# Designing a minibinder against bacterial pyridoxamine 5'-phosphate oxidase

Target, pyridoxamine 5'-phosphate oxidase: MLAPEIKRIINEQRCFIATVSKQGLPNIVPKGTMRILNNGELVYAEIFGGTTLQNILDNPEAIMIAAVDKETKKLVRLRGKAEVIKKGELYEKITKQVEELKKGFPKPKVAVKIKVTEVIS

Starting binder: SDDEYYEILEIMALYRIRKLVKAVKAGDEEAAEMAALDVLDFMEGIPGLKVEGMVDYFEYLLEKVEDDEMDEEKVLKVFKDELKKAKEESQ

The predicted pose of the binder on its target:
């Protein structure tokens, strides 16, 4: 069960996702679409994929989400397990949200749901 | 500061751009495609950055995988110009 302040920070601040290759090499990128889905899960649109998606497919349990609250300087770090979603209501909802950003993004390759397994801070 | 933040983002992107150019020059189509996706994946998360033109530009670059005329400085300049526009819109 995520504390309300953690949920606020995830929804309001730029989130970064850290992933790990099968060889143990880390990768970290910002994900502007990361949002709270419910009281234990996050979701974001994986638009281009690349190494981030490859690492998620290879190591779905080696996930960390980080965000810093610009107002309070509080650091949030969440460990999680990823699930790739290629179709269905959640995927369509995420795709529509990406279109509404009007940034010229192509249709996301997948939606990624992240079940939080540990709150580090 | 905002200036320091965007400078750091440029540095983080530079490695990815150099990897893309290296793969294109080597004629390694699979590596070049992955490197282009990694640059775009990073750019997606930058505040104020519009990626539409960069997707088209990278698709053009991938068509030139064996082109000896690939110029790292040109690719980097295109990215720096887009990053500068994003920084100006965020201020």
């Amino acid at each position: 069960m995520l504390a309300p302040e953690i949920k606020r920070i995830i929804n309001e601040q730029r989130c970064f996702i850290a992933t790990v290759s099968k060889q143990g090499l880390p990768n970290i990128v910002p994900k502007g679409t990361m949002r709270i889905l419910n009281n234990g899960e996050l979701v974001y649109a994986e638009i281009f994929g690349g190494t981030t998606l490859q690492n998620i497919l290879d190591n779905p349990e080696a996930i960390m989400i980080a965000a810093v609250d610009k107002e309070t300087k509080k650091l949030v770090r969440l460990r999680g397990k990823a699930e790739v979603i290629k179709k269905g209501e959640l995927y369509e909802k995420i795709t529509k949200q990406v279109e509404e950003l009007k940034k010229g993004f192509p249709k996301p390759k997948v939606a990624v749901k992240i079940k939080v397994t540990e709150v580090i801070s | 500061s905002d200036d320091e933040y965007y400078e750091i983002l440029e540095i983080m992107a530079l490695y990815r751009i150099r990897k893309l150019v290296k793969a294109v020059k080597a004629g390694d189509e699979e590596a070049a495609e992955m490197a282009a996706l990694d640059v775009l994946d990073f750019m997606e998360g930058i505040p104020g950055l519009k990626v539409e033109g960069m997707v088209d530009y990278f698709e053009y670059l991938l068509e030139k995988v064996e082109d000896d005329e690939m110029d790292e400085e040109k690719v980097l300049k295109v990215f720096k110009d887009e990053l500068k526009k994003a920084k100006e819109e965020s201020q």

All structures here are predictions, and every binding outcome is computed from them rather than measured.

## The binder's helices and central loop

Step 1 makes Y15→F in binder helix 1, and predicted binding is improved. Neither ring holds a lasting contact with the target, so the effect of removing the hydroxyl is probably indirect. Binder E44 trades its salt bridge with target K31 for one with target K102, which it also lies against and hydrogen-bonds through its backbone. Binder V51 leaves target F48. This design becomes the current lead.

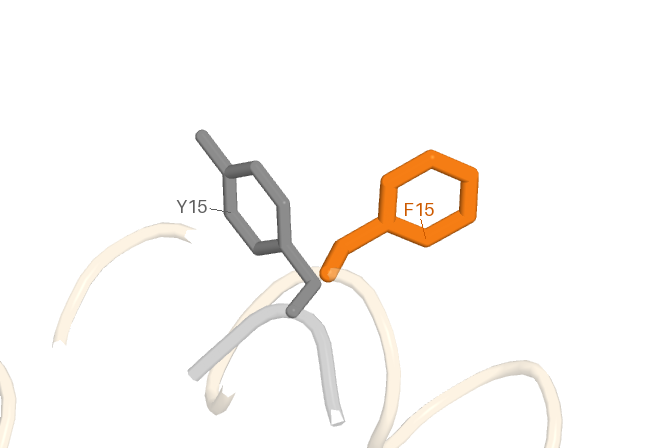
Binder Y15→F, with no target residue near enough to draw; close-ups show the old side chain in gray, the new one in orange and target residues in blue. These views use one predicted model apiece and draw its polar contacts as dashes; the discussion ignores those that don't recur across predictions.

With M34→Q in binder helix 2, step 2, the modelled interaction gets weaker. Methionine rests against target G50, whereas the more polar glutamine only grazes G50 and T51, suggesting that a greasy side chain covers this spot better. Binder D38 also loses its packing with target T51, and binder E44 shifts back toward target K31, near the like charge of target E46. M34 stays.

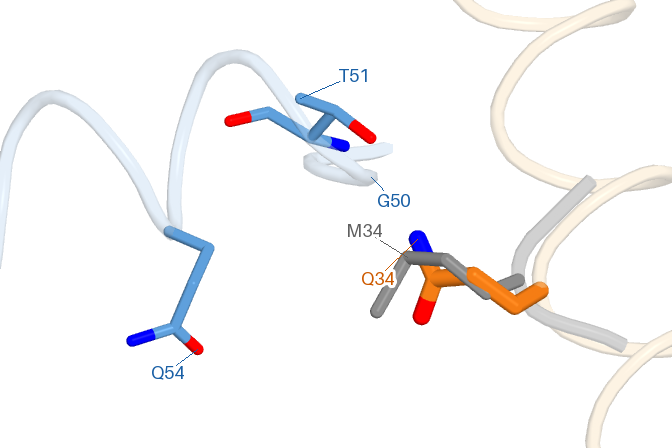
Binder M34→Q beside target G50, T51 and Q54.

Step 3 combines E33→K in binder helix 2, K50→P in the central loop and Y60→K in helix 3, and predicted binding is greatly improved. Positions 33 and 60 have no stable target contact before or after, and the proline just brushes target F105. Helix 4, however, now engages: binder L83 and A86 meet target F48, and binder S90 meets target P106. Proline may stiffen the loop in a helpful shape, but the credit cannot be divided. All three mutations enter the current lead.

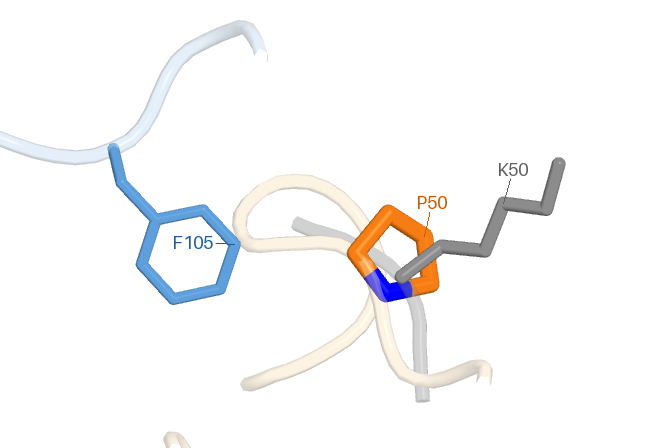
Binder K50→P beside target F105.

In step 4, P50→R in the binder loop is strongly disfavored by the calculation. Arginine replaces the light touch on target F105 with a hydrogen bond to the backbone of target K102. Proline's restraint on the loop is plausibly worth more than that bond, and the current lead keeps it.

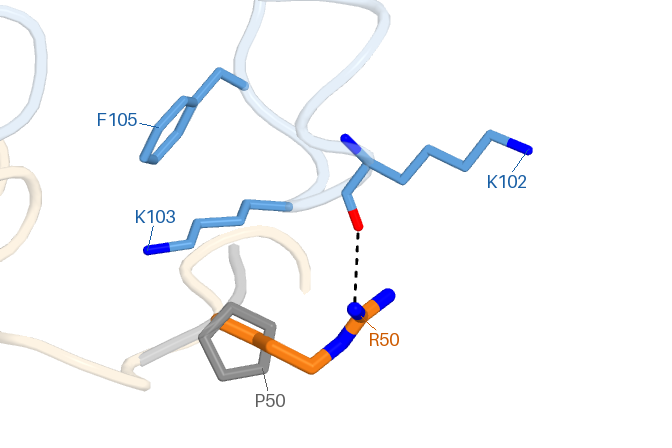
Binder P50→R with target K102, K103 and F105.

## Around target P106 and P30

Step 5, S90→G in binder helix 4, leaves predicted binding essentially unchanged. Serine lies against target P106 and K107, which glycine hardly reaches, so this contact near the binder's end seems to contribute little. The mutation is not carried forward.

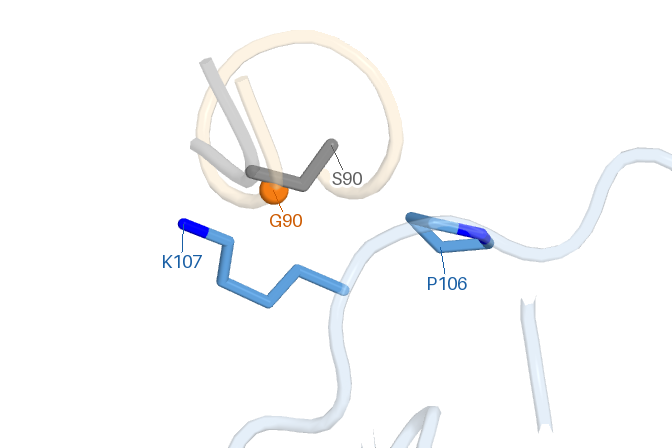
Binder S90→G with target P106 and K107.

Step 6 brings F42→M, M54→Y and K87→Y into binder helices 2, 3 and 4, and the modelled interaction stays about as strong. Y87 turns a glancing contact into packing with target F105 and P106 and a hydrogen bond to the G104 backbone. Meanwhile, binder position 42 keeps target P30 but loses V29, and position 54 keeps target F48 but loses F105. Gains and losses may cancel, and the current lead stands.

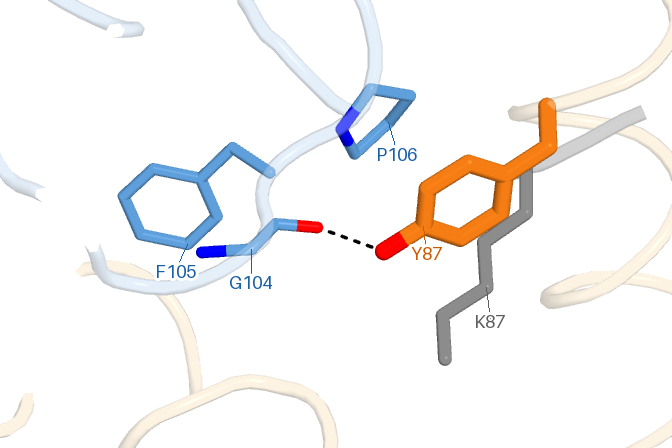
Binder K87→Y with target G104, F105 and P106.

Together, D2→Y in binder helix 1 and F42→I and G45→W in helix 2 are predicted to impair binding severely in step 7. Position 2 loses its salt bridge with target K70, and I42 holds target V29 but not P30. Tryptophan gives up glycine's backbone hydrogen bond to target R14, bonding instead to the P30 backbone and lying along P30 to G32. Its bulk may displace the binder, since L9, R16 and D41 lose contacts with target F16, I28 and T52, respectively. The set is dropped.

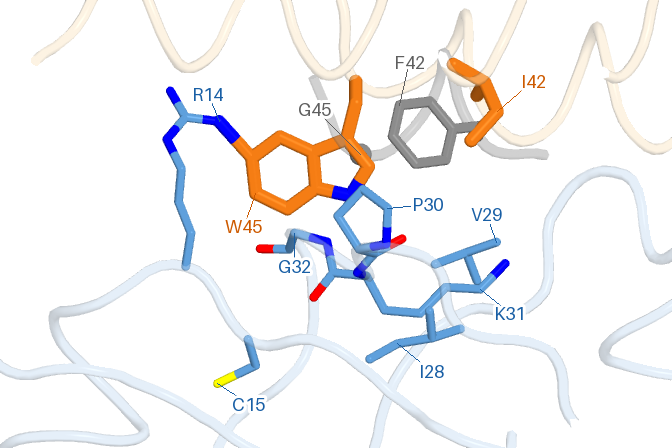
Binder G45→W and F42→I with target R14, C15 and I28 through G32.

## Along target K103 to K109

The calculation is about neutral toward step 8, E52→D in binder helix 3. Glutamate only skims target K103 and G104, and the shorter aspartate keeps the charge but falls out of steady contact. There is apparently little to lose here, and E52 remains.

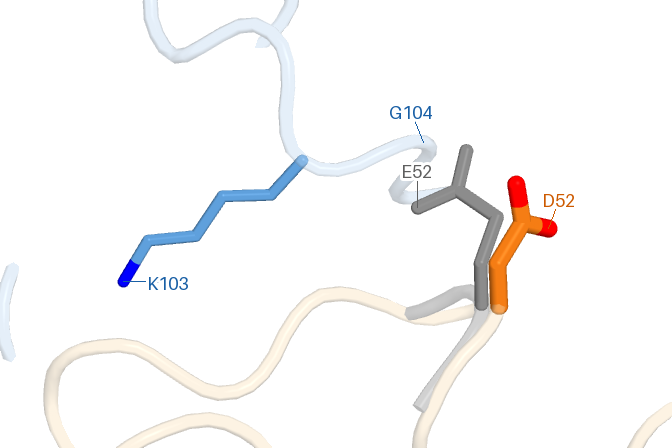
Binder E52→D near target K103 and G104.

Step 9 shortens another acid, E89→D in binder helix 4, with predicted binding about unchanged. A faint contact with target K109 disappears, which suggests that this position is also peripheral. The current lead keeps E89.

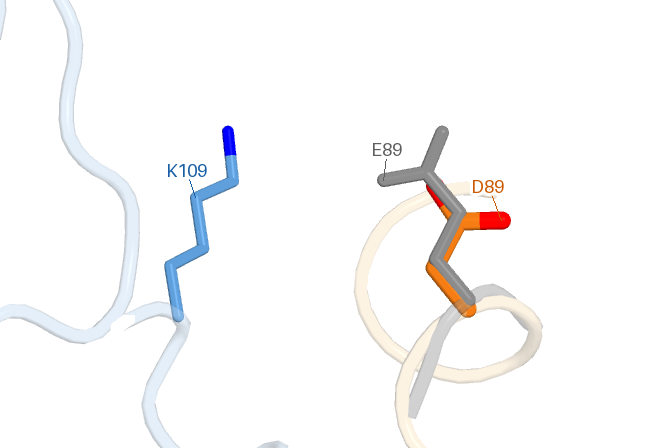
Binder E89→D near target K109.

Step 10 makes P47→H and P50→E in the binder loop and V51→T in helix 3, and predicted binding is reduced. Valine's packing with target G104 and F105 gives way to hydrogen bonds along the K103 to F105 backbone, with packing kept only at G104. Binder E50 settles against target K103, while H47 loosens proline's contact with target R14. The new polar bonds may not repay the lost nonpolar contact and loop stiffness. None of these mutations is kept.

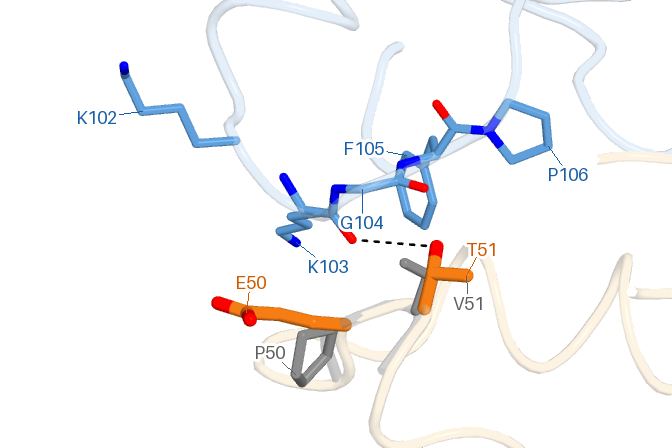
Binder V51→T and P50→E along target K102 through P106.

In step 11, L40→V in binder helix 2 joins L49→I and P50→G in the loop, and the modelled interaction gets much weaker. The shorter valine still meets target F48, but binder L83 no longer does. Both loop positions remain marginal, brushing target K103 as well as F105, and binder Y5 picks up target F16. A floppier loop or thinner packing around F48 could be responsible. The current lead is retained.

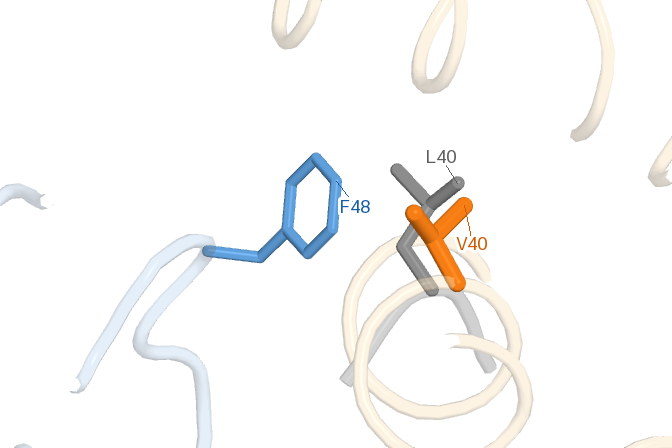
Binder L40→V against target F48.

## Target R14, F16 and the P30 segment

Step 12, L9→M in binder helix 1 with I46→V and P47→M in the loop, is predicted to diminish binding sharply. V46 firms up isoleucine's light contacts, meeting target P30 and hydrogen-bonding to target R14 through its backbone, and the backbone of binder G48 bonds to target K103. However, M47 loses proline's contact with target R14, M9 scarcely reaches target F16, and binder F42 leaves target V29. Lost packing seems to outweigh the added hydrogen bonds, and the set is discarded.

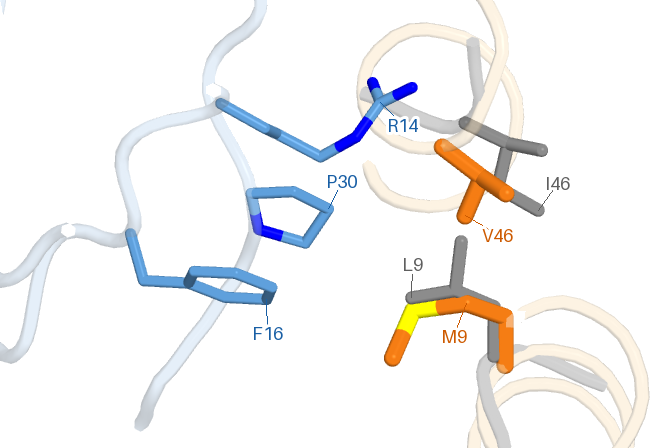
Binder I46→V and L9→M with target R14, F16 and P30.

G45→E alone, at the end of binder helix 2, is disfavored by the calculation in step 13. The backbone bond to target R14 goes, while glutamate lies against target P30 and K31 and bonds to the G32 backbone. Binder L9, R16 and D41 lose the same contacts as in step 7. That two such different side chains accompany the same losses suggests that this pose has room only for glycine, which stays.

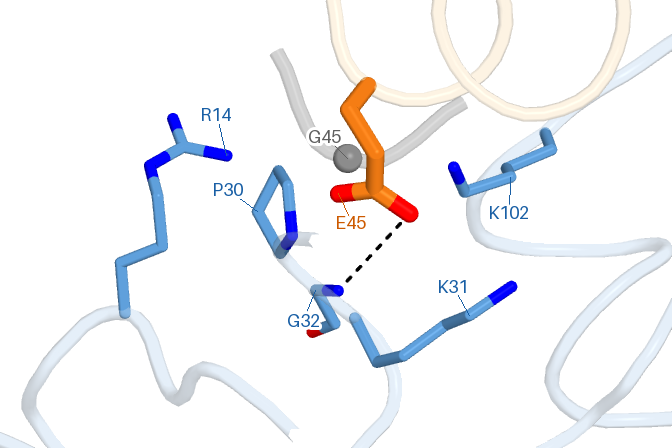
Binder G45→E with target R14, P30, K31, G32 and K102.

## Around target F48, T52 and V29

Step 14 makes L40→A and E44→L in binder helix 2 and K87→H in helix 4, and predicted binding is greatly reduced. L44 still meets target I47, F48 and F105, but it cannot form a salt bridge and loses all contact with target K102. A40 offers target F48 less surface than leucine, and binder position 87 stays peripheral. Binder D2 and Y5 engage target R14 as P47 leaves it. The lost charge pair and smaller side chain are both plausible causes, and the set is rejected.

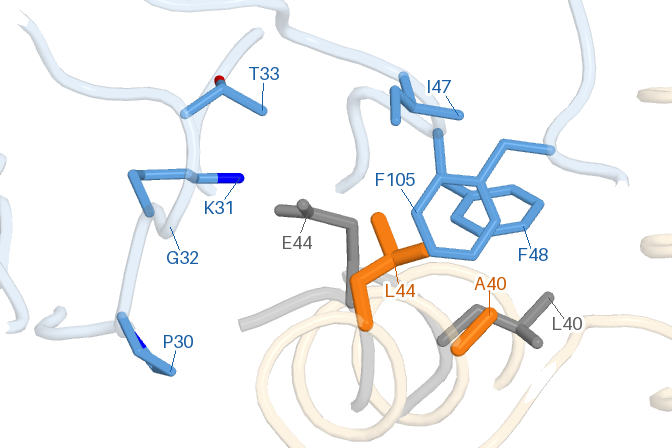
Binder E44→L and L40→A with target P30 through T33, I47, F48 and F105.

The calculation strongly disfavors step 15, D38→N and D41→K in binder helix 2 with E89→K in helix 4. In the current lead, D38 hydrogen-bonds to the side chain and backbone of target T51, while D41 forms a salt bridge with target K31 and a hydrogen bond with T52. The mutant cannot be placed reliably on the target, so its contacts are unknown. Repulsion between binder K41 and target K31 is one possible reason. All three acids stay.

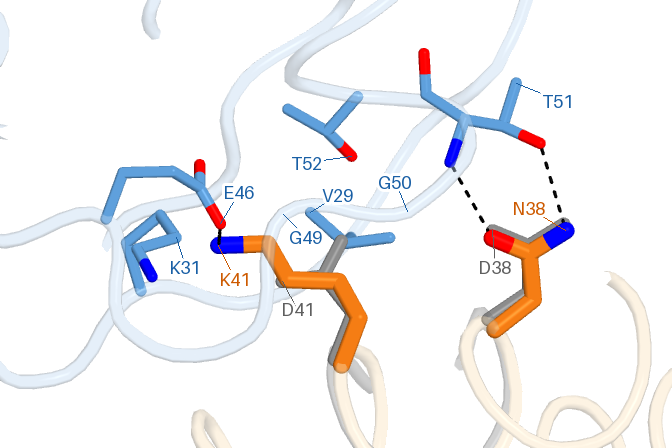
Binder D41→K and D38→N with target V29, K31, E46 and G49 through T52.

With R16→L, F42→V and V51→H in binder helices 1, 2 and 3, step 16, the modelled interaction gets far weaker. Leucine cannot make arginine's hydrogen bonds to target N27 and the I28 backbone. V42 hardly reaches target V29 and P30, which the phenyl ring covers, and H51 loses target G104 and F105. Binder E44 and L83 also leave target F48. With losses this widespread, no single mutation can be blamed, and none is adopted.

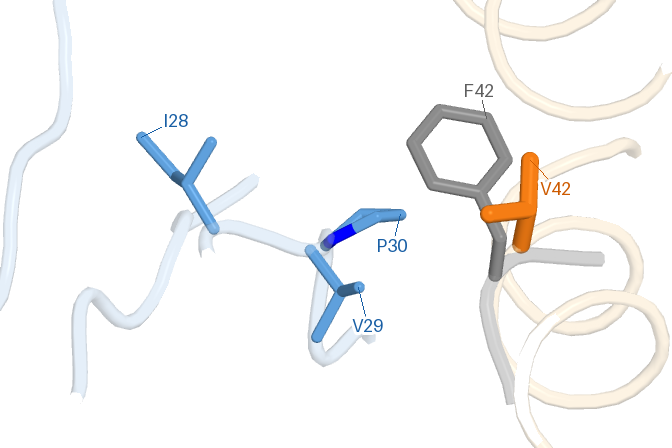
Binder F42→V with target I28, V29 and P30.

Step 17, A86→G in binder helix 4, is predicted to impair binding greatly. Removing the methyl group ends this position's contact with target F48. Binder L83 leaves F48 too, and S90 leaves target P106 and K107, although binder V51 gains F48. Alanine probably both fills space beside the ring and steadies the helix, which glycine tends to loosen. A86 is kept.

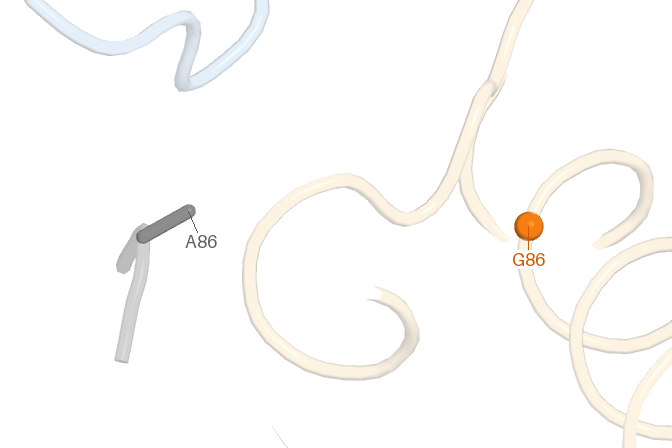
Binder A86→G, with the old binder laid onto the new pose and no target residue near enough to draw.

## The whole interface

The best design comes from step 3. It carries Y15→F, E33→K, K50→P and Y60→K, and its predicted binding is greatly improved over the start, with a confidently modelled interface.

Final binder: SDDEYYEILEIMALFRIRKLVKAVKAGDEEAAKMAALDVLDFMEGIPGLPVEGMVDYFEKLLEKVEDDEMDEEKVLKVFKDELKKAKEESQ

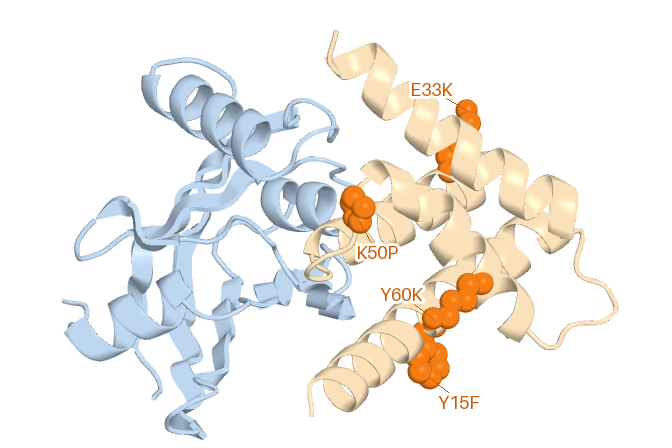
The final complex, with the target in pale blue, the binder in pale orange and side chains that differ from the start as orange spheres.

The predictions favor nonpolar packing around target F48 and F105, supplied by binder L40, V51, M54, L83 and A86. Further packing comes from binder M34 at target G50, F42 at target V29 and P30, L9 at target F16 and P47 at target R14. Polar residues complete the fit: acids at binder 38, 41 and 44 for target T51, T52, K31 and K102, and arginine at binder 16 for target N27 and I28.

Single mutations give the clearest support for binder F15, M34, G45, P50 and A86, while the other preferences rest on combined mutations or contacts alone. Binder positions 52, 89 and 90 tolerate the smaller residues tried. The calculation argues against adding a side chain at binder 45, replacing the loop prolines, removing the helix 2 interface acids, thinning the packing around target F48, or trading nonpolar contact for extra hydrogen bonds.